Scientist: The target is a DUF4873 domain-containing protein from Nocardiopsis: MSGMGDDEEEYRGPVTLVFDGRPVEAEAFIAGHFDPLTGAYAWVGRVGPHPGVAAEYDAGNTAVLVRTPEGHEGAGRLTDRNVWGGHRLQGTGAPPFAVPVVDPAED

The starting antibody Fv, numbered sequentially along each chain, is: VH: EVQLVESGGGLVQPGGSLRLSCAASGFTLRNTDLHWVRQATGKGLEWVSGIDPLGTTAYPDSVKGRFTISRENAKNSLYLQMNSLRAGDTAVYYCAREFNDINLILFPMDVWGQGTTVTVSS VL: DIQMTQSPSTLSASVGDRVTITCRASQSVSNEQAWYQQKPGKAPKLLIYKASNLLSGVPSRFSGSGSGTEFTLTISSLQPDDFATYYCKQHNRTGTFGQGTKVEIK

Folding the sequences together gives this model.
Amino acid sequence: MSGMGDDEEEYRGPVTLVFDGRPVEAEAFIAGHFDPLTGAYAWVGRVGPHPGVAAEYDAGNTAVLVRTPEGHEGAGRLTDRNVWGGHRLQGTGAPPFAVPVVDPAED
Amino acid sequence: EVQLVESGGGLVQPGGSLRLSCAASGFTLRNTDLHWVRQATGKGLEWVSGIDPLGTTAYPDSVKGRFTISRENAKNSLYLQMNSLRAGDTAVYYCAREFNDINLILFPMDVWGQGTTVTVSS
Amino acid sequence: DIQMTQSPSTLSASVGDRVTITCRASQSVSNEQAWYQQKPGKAPKLLIYKASNLLSGVPSRFSGSGSGTEFTLTISSLQPDDFATYYCKQHNRTGTFGQGTKVEIK
Repeated sequence: MSGMGDDEEEYRGPVTLVFDGRPVEAEAFIAGHFDPLTGAYAWVGRVGPHPGVAAEYDAGNTAVLVRTPEGHEGAGRLTDRNVWGGHRLQGTGAPPFAVPVVDPAED
Repeated sequence: EVQLVESGGGLVQPGGSLRLSCAASGFTLRNTDLHWVRQATGKGLEWVSGIDPLGTTAYPDSVKGRFTISRENAKNSLYLQMNSLRAGDTAVYYCAREFNDINLILFPMDVWGQGTTVTVSS
Repeated sequence: DIQMTQSPSTLSASVGDRVTITCRASQSVSNEQAWYQQKPGKAPKLLIYKASNLLSGVPSRFSGSGSGTEFTLTISSLQPDDFATYYCKQHNRTGTFGQGTKVEIK
């Protein structure tokens, strides 16, 4: 459990997953936080079951650009399929959602 | 410390219903994958349901249509509604989580509860 | 559904023995396979994830290998604490467990 208050940022809703220029619309849950051990922002998520995403994953196309409706983008990868037929997603660096800027010096 | 604690097991007649609960402490359920796994006396482990943070659920054919998994994030709790119970559902029921740590490492079912016993007997 | 078949079902061994348990998947699960240890009256414990990665705190005498359809758990020198039942599990799709391998004292 994180300390006082929850420092994690998250996004739950529609995303566009772009595989080598091929867009797929899906639902996702993504959460992230700054990792003090690596000094980088880290994010992880779930993509709900989707035939187009499954086809890309099965073909070995796991590198993905994740775009949310507000226009934020994050580079990530699909890491495995889960028991629900969905796929796990992870990335480092800029997440595909707005990080609150109440603390402008994240570092 | 990270814990899962099951409750709600008991003795029930065939055709009856029972609702299991699993309370989490030391972590937030909201962002985790959660599972129910059962084990009959002297038998192996059998996965019986899962639910992800998006609310997607899954069941094997042996329980599909009879069991319903749900989560209540505000109470940090997982549930299993079991209907139309049969003698073959007699088992210890465990809840378990899948965890992603801060380094993005996925640990499949790394934390389990102690189990709660369901006995279906006429 | 993906069937996971463990071999052997029961294994008798002495302290110090090298123990090998195998697990076969009915179709490829890539490296999405794990091993669990369970003692009587206790919940299972995760030992190895992604076929070969040792969970922190698990003794180095445990190792896992394999990919696709064939997976192996090895205990290089069996200790008294290692007498237990071991389960393999795939998590590529609907999570299925093998039937278990009981390691008993000879």

Colleague: All the structures and binding effects we discuss are computed predictions, not measurements.

Scientist: The first step changes heavy-chain aspartate 52 to asparagine and light-chain glutamate 32 to lysine. What happens?

Colleague: Asp52 rests against target Trp84, while Glu32 sits near target Asp80, another negative charge. The pair gives a predicted loss. The antibody cannot be placed reliably, so no contacts show which substitution is responsible.

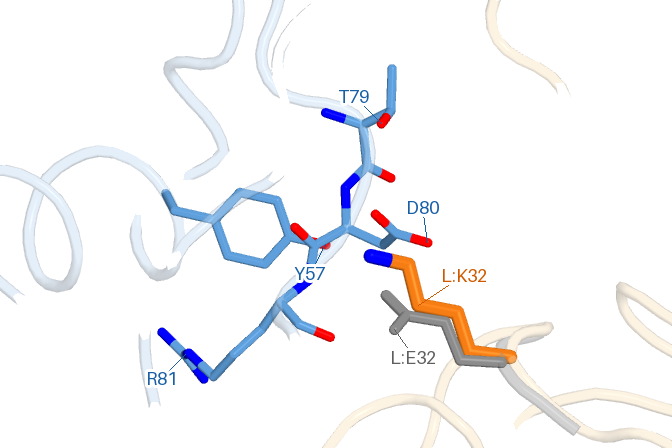
Light-chain glutamate 32 to lysine, overlaid on the earlier pose, with the old side chain gray, the new one orange, and target Tyr57, Thr79, Asp80 and Arg81 blue. In every panel, a dashed line is a polar contact in that particular model; a bond that most other predictions lack is treated as absent in the text.

Scientist: And heavy-chain aspartate 52 to asparagine alone?

Colleague: This keeps the shape of the CDR-H2 residue against target Trp84 but removes its charge. Predicted binding is reduced, with no dependable pose. In this design the charge may help, perhaps because target Arg46 is nearby.

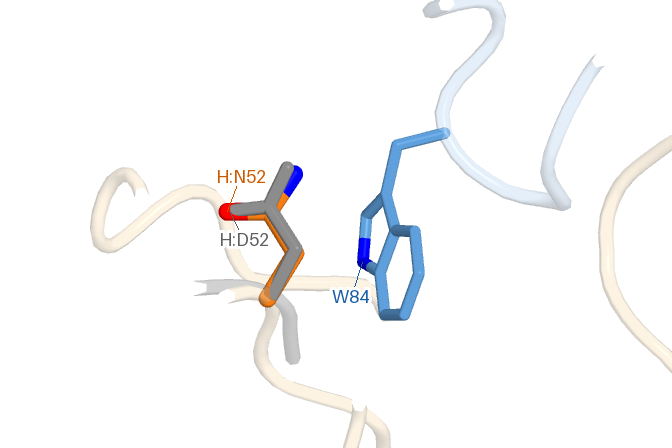
Heavy-chain aspartate 52 to asparagine, beside target Trp84.

Scientist: What about heavy-chain aspartate 52 to leucine with light-chain glutamate 32 to arginine?

Colleague: The acid by target Trp84 becomes hydrophobic, and the one by target Asp80 becomes positive. The calculation disfavors this and leaves the pose uncertain. Losing Asp52 may again be costly, though the two effects cannot be separated.

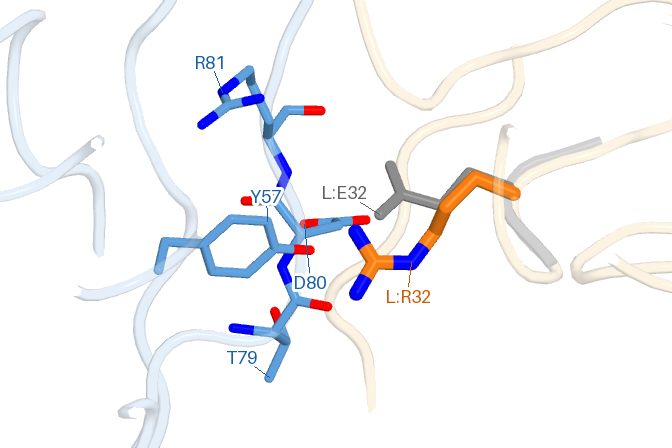
Light-chain glutamate 32 to arginine, overlaid on the earlier pose near target Tyr57, Thr79, Asp80 and Arg81.

Scientist: How does heavy-chain aspartate 33 to threonine fare?

Colleague: Asp33, in CDR-H1, forms salt bridges with target Arg46 and Arg88 and lies against Trp84. Replacing it is a predicted loss. No trustworthy complex emerges, plausibly because neutral threonine cannot balance those arginines.

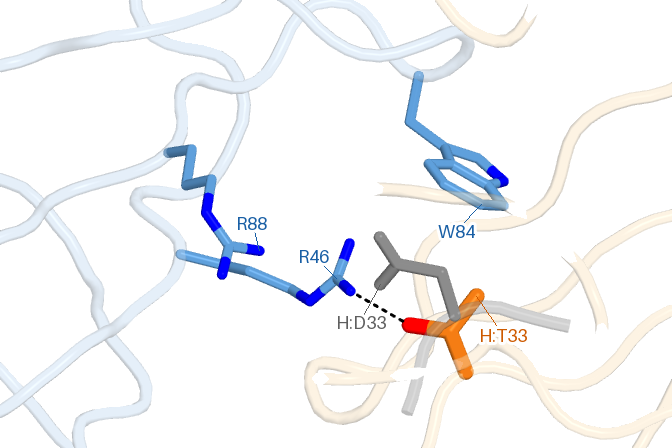
Heavy-chain aspartate 33 to threonine, with target Arg46, Trp84 and Arg88.

Scientist: And heavy-chain asparagine 103 to leucine, in CDR-H3?

Colleague: Asn103 only grazes target Asp35. Predicted binding is essentially unchanged. Leucine finds no lasting contact, suggesting that this position contributes little, and the starting design remains the baseline.

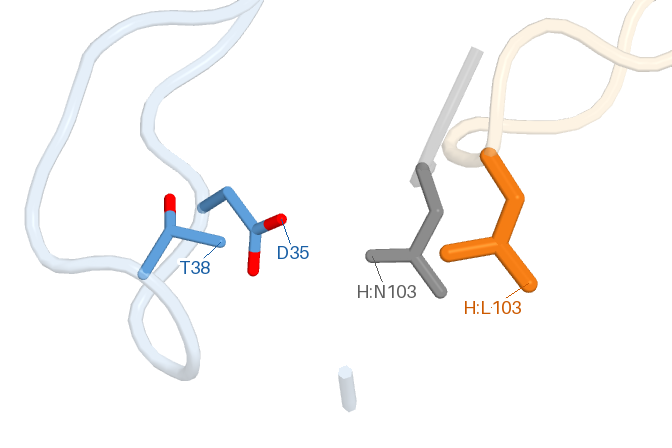
Heavy-chain asparagine 103 to leucine, near target Asp35 and Thr38.

Scientist: What does heavy-chain glutamate 98 to aspartate do?

Colleague: Glu98, also in CDR-H3, just brushes target Trp84. Shortening it reduces predicted binding, and the pose becomes unreliable. That faint contact hardly explains the result, but since the charge is retained, reach or loop shape may matter.

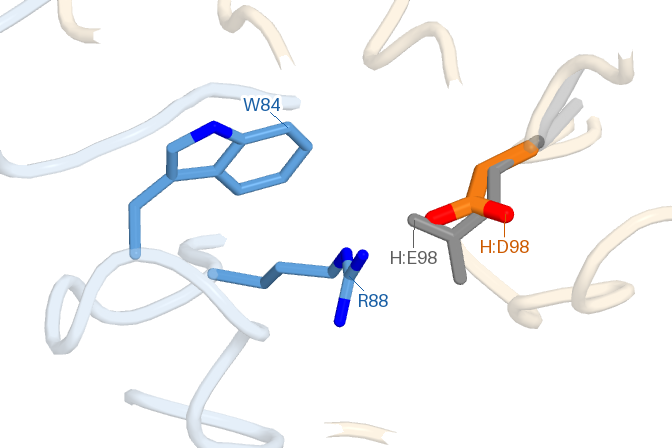
Heavy-chain glutamate 98 to aspartate, overlaid on the earlier pose near target Trp84 and Arg88.

Scientist: The next step combines heavy-chain isoleucine 105 to tyrosine with light-chain glutamate 32 to lysine.

Colleague: Ile105, in CDR-H3, has no persistent target contact, and Glu32, in CDR-L1, faces target Asp80. This is a predicted gain, and both substitutions enter the baseline. Lys32 forms a salt bridge with target Asp80 and a hydrogen bond to the Arg81 backbone, while Tyr105 finds no steady partner.

The pose shifts, so heavy-chain Asp52 pairs with target Arg46 and heavy-chain Asp33 hydrogen-bonds to target Trp84, although heavy-chain Thr56 loses its backbone hydrogen bond there. Turning repulsion into attraction is a plausible reason for the gain, but neither substitution is tested alone.

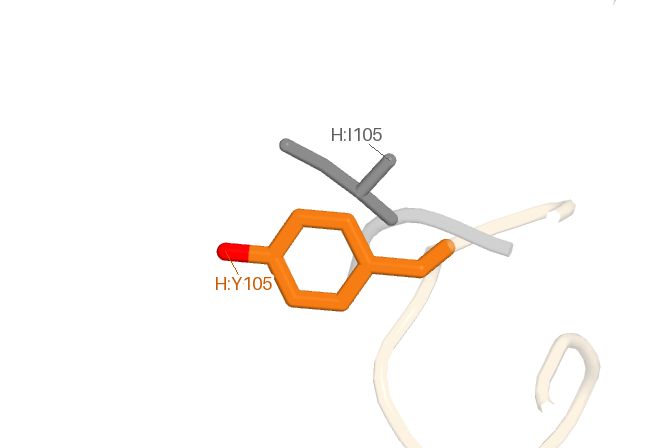
Heavy-chain isoleucine 105 to tyrosine, with the old binder overlaid on the new pose and no target residue near enough to draw.

Scientist: On this baseline, what comes of heavy-chain aspartate 52 to asparagine?

Colleague: Asp52 now has the salt bridge to target Arg46 as well as its contact with Trp84. The predicted loss is large. No clear pose remains, probably because the amide cannot replace that charge pair and nothing here compensates.

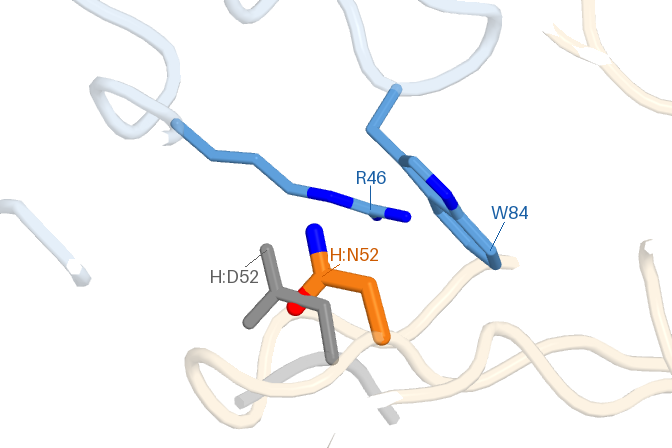
Heavy-chain aspartate 52 to asparagine, with target Arg46 and Trp84.

Scientist: Suppose heavy-chain aspartate 52 to asparagine comes with heavy-chain isoleucine 102 to leucine.

Colleague: Asp52 meets target Arg46 and Trp84, and Ile102, in CDR-H3, lies against target Phe29 and Val44. Predicted binding is reduced. The placement is again doubtful, so reshaping this hydrophobic side chain apparently does not make up for the missing charge.

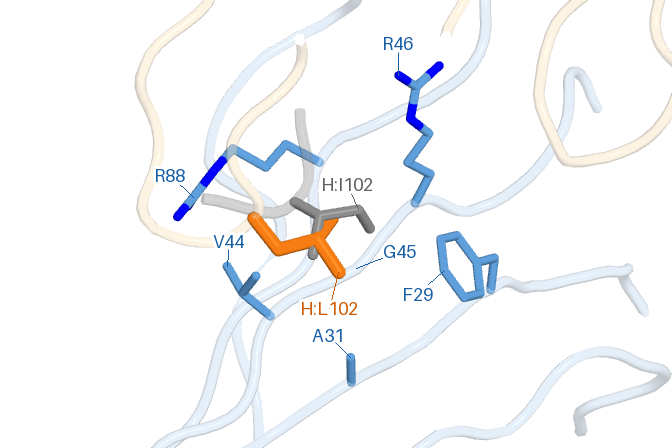
Heavy-chain isoleucine 102 to leucine, among target Phe29, Ala31, Val44, Arg46 and Arg88.

Scientist: What about light-chain threonine 94 to serine?

Colleague: Thr94, in CDR-L3, nestles against target Val83 and Trp84. Serine is disfavored by the calculation. It only skims Val83, and in the shifted pose heavy-chain Asp33 loses its hydrogen bond to target Trp84. Threonine's methyl group probably supplies useful packing on this nonpolar patch.

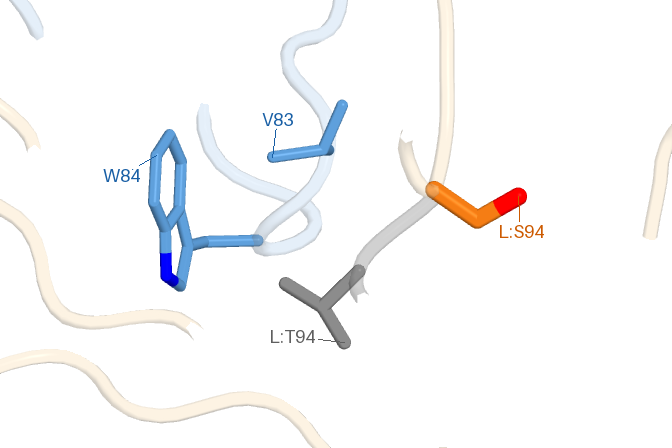
Light-chain threonine 94 to serine, beside target Val83 and Trp84.

Scientist: And heavy-chain aspartate 33 to threonine on the current baseline?

Colleague: Here Asp33 pairs with target Arg46, and both touches and hydrogen-bonds to target Trp84. Predicted binding is greatly reduced, with no credible pose. Losses on two baselines suggest that a carboxylate suits this spot beside the arginine.

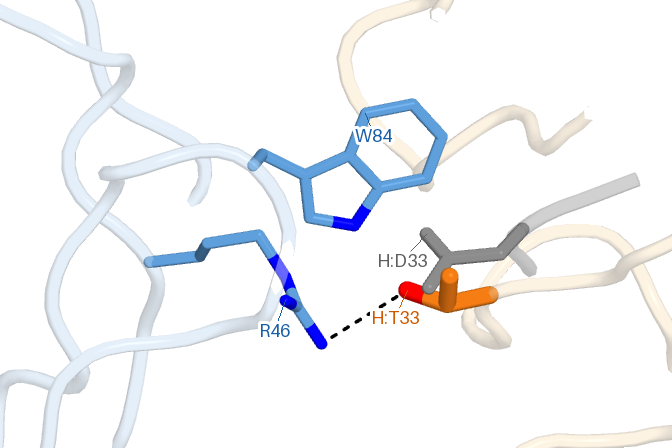
Heavy-chain aspartate 33 to threonine, with target Arg46 and Trp84.

Scientist: This step makes four substitutions: heavy-chain aspartate 52 to asparagine and threonine 56 to tyrosine, plus light-chain histidine 91 to asparagine and asparagine 92 to aspartate.

Colleague: In CDR-H2, Asp52 engages target Arg46 and Trp84, and Thr56 rests on target Pro49. In CDR-L3, His91 grazes target Val83, and Asn92 grazes target Asn82 and Val83. The calculation favors the combination, so all four join the baseline.

Tyr56 hydrogen-bonds to target Glu27, covers Gly48, Pro49 and Trp84, and makes a backbone hydrogen bond with Trp84. Asp92 forms a salt bridge with target Arg81, which Asn91 only brushes. Asn52 stays against target Trp84 without its former salt bridge. The pose also moves, taking heavy-chain Arg30 away from the like charge of target Arg12. The added packing and new charge pair may outweigh the lost bridge, but no single substitution can be credited.

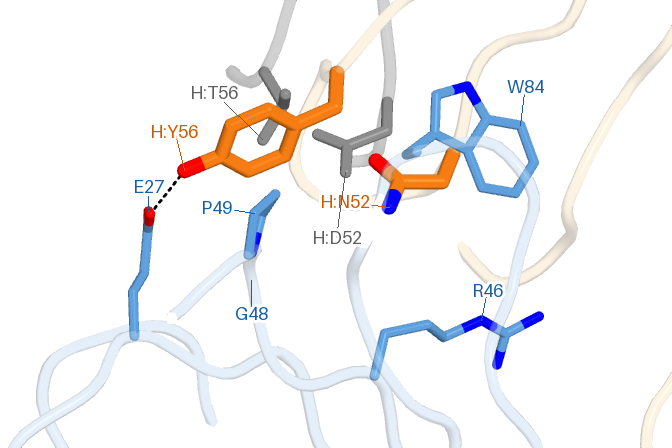
Heavy-chain threonine 56 to tyrosine and aspartate 52 to asparagine, with target Glu27, Arg46, Gly48, Pro49 and Trp84.

Scientist: How about heavy-chain leucine 34 to alanine with heavy-chain leucine 54 to phenylalanine?

Colleague: Leu34, in CDR-H1, scarcely reaches target Trp84, while Leu54, in CDR-H2, sits among target Arg12, Glu27, Ala28, Phe29 and Arg46. The result is a predicted loss. Ala34 has no stable contact, and Phe54 trades target Arg12 for Val47 and Gly48. As the pose shifts, heavy-chain Arg30 loses its salt bridge to target Glu10 and approaches target Arg12 again. The larger ring may displace the antibody, or alanine may support its loop less well.

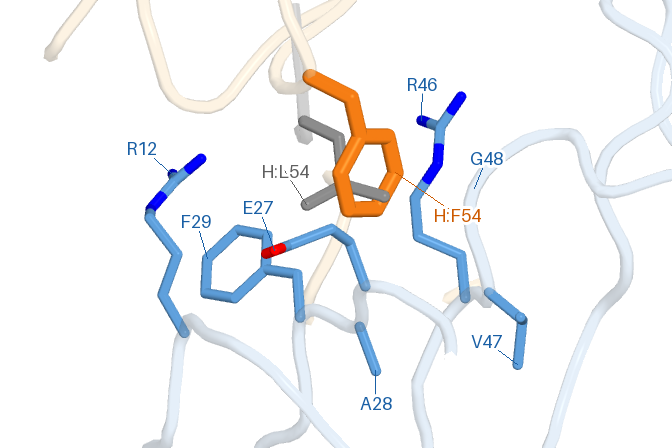
Heavy-chain leucine 54 to phenylalanine, among target Arg12, Glu27, Ala28, Phe29, Arg46, Val47 and Gly48.

Scientist: What follows from heavy-chain tyrosine 105 to asparagine?

Colleague: Tyr105 has no consistent contact with the target. Predicted binding is improved, and Asn105 is carried forward. It touches target Arg88 only lightly, but neighboring heavy-chain Leu104 gains a backbone hydrogen bond to that arginine, and heavy-chain Asn31 hydrogen-bonds to target Glu8. Heavy-chain Asp33 and Glu98 give up their salt bridges to target Arg88. The benefit seems indirect, perhaps because a smaller polar residue lets CDR-H3 settle differently.

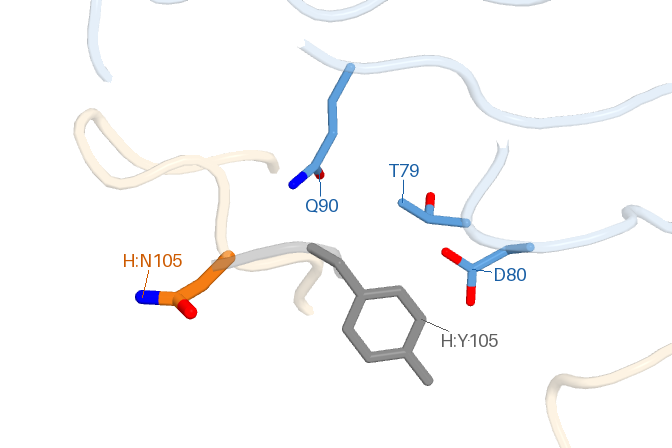
Heavy-chain tyrosine 105 to asparagine, near target Thr79, Asp80 and Gln90.

Scientist: And heavy-chain proline 53 to leucine?

Colleague: Pro53, in CDR-H2, lies against target Phe29 and Arg46 and has a backbone hydrogen bond with target Arg12. This substitution is disfavored by the calculation. Leucine keeps those contacts, so they do not explain it. However, the pose shifts, and heavy-chain Asn31 loses its hydrogen bonds with target Glu8 and Arg46. Proline's rigidity may help hold the antibody in position.

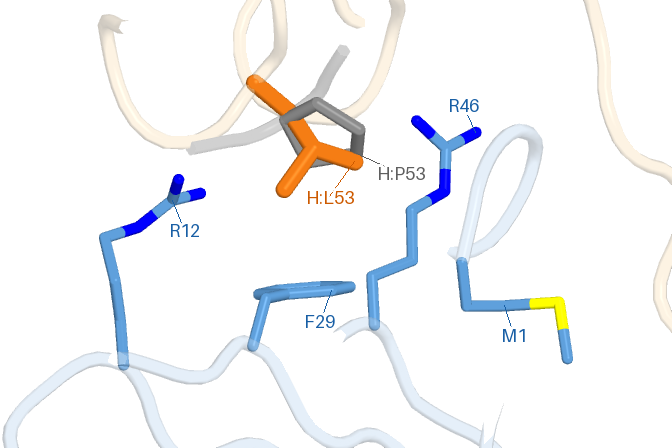
Heavy-chain proline 53 to leucine, with target Met1, Arg12, Phe29 and Arg46.

Scientist: What about heavy-chain asparagine 100 to tyrosine with light-chain asparagine 91 to histidine?

Colleague: Asn100, in CDR-H3, touches target Val44 and hydrogen-bonds to Arg88, while Asn91 grazes target Arg81. Predicted binding is reduced. Tyr100 leans on target Val44 and Arg88 without that hydrogen bond, and His91 has no lasting contact. Heavy-chain Leu104 also loses its backbone bond to target Arg88, although heavy-chain Asp33 and Glu98 regain their salt bridges. Hydrogen bonding may suit this arginine better here, but the two substitutions are not separated.

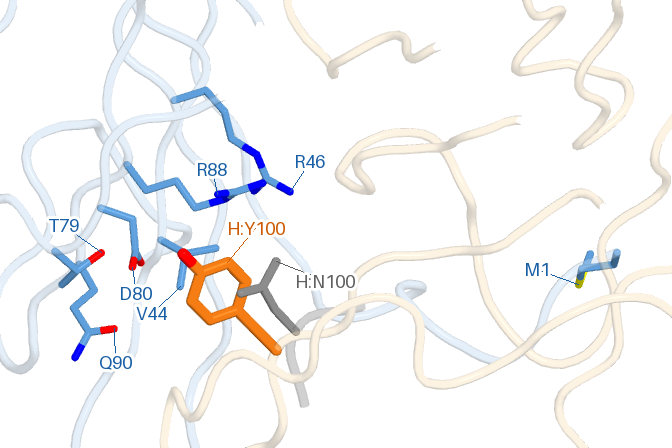
Heavy-chain asparagine 100 to tyrosine, near target Val44, Arg46, Arg88 and Gln90.

Scientist: Which design comes out best overall?

Colleague: It carries heavy-chain Asn52, Tyr56 and Asn105 with light-chain Lys32, Asn91 and Asp92. Its predicted gain over the start is large, and its interface is modelled with confidence.

Its sequence is: VH: EVQLVESGGGLVQPGGSLRLSCAASGFTLRNTDLHWVRQATGKGLEWVSGINPLGYTAYPDSVKGRFTISRENAKNSLYLQMNSLRAGDTAVYYCAREFNDINLNLFPMDVWGQGTTVTVSS VL: DIQMTQSPSTLSASVGDRVTITCRASQSVSNKQAWYQQKPGKAPKLLIYKASNLLSGVPSRFSGSGSGTEFTLTISSLQPDDFATYYCKQNDRTGTFGQGTKVEIK

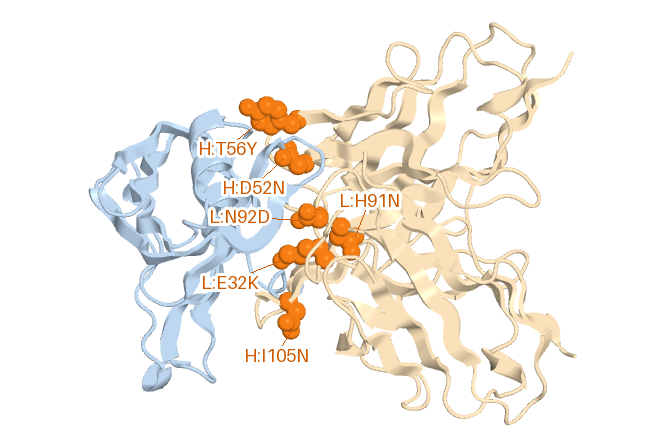
The whole final complex, with the target pale blue, the binder pale orange and side chains that differ from the start as orange spheres.

Scientist: So what does this target want from a binder?

Colleague: The predictions favor complementary charges around a well-covered target Trp84. Acidic heavy-chain Asp33 meets target Arg46, and light-chain Asp92 meets target Arg81. Basic light-chain Lys32 meets target Asp80, and heavy-chain Arg30 meets target Glu10. The tryptophan is enclosed by heavy-chain Asp33, His35, Asn52 and aromatic Tyr56, though the substitutions at heavy-chain 56 and light-chain 32 and 92 are supported only in combinations.

They also favor rigid heavy-chain Pro53 and aliphatic Leu54 against target Phe29 and Arg46. Near target Arg88, they favor hydrogen bonds from heavy-chain Asn100 and the Leu104 backbone, with small, polar Asn105 alongside.

The calculations argue against neutralizing heavy-chain Asp33, shortening heavy-chain Glu98 or trimming light-chain Thr94, and less clearly against aromatic rings at heavy-chain 54 and 100. Removing the charge at heavy-chain 52 is disfavored except within the four-substitution step, so a predicted loss in one setting need not hold once other contacts change.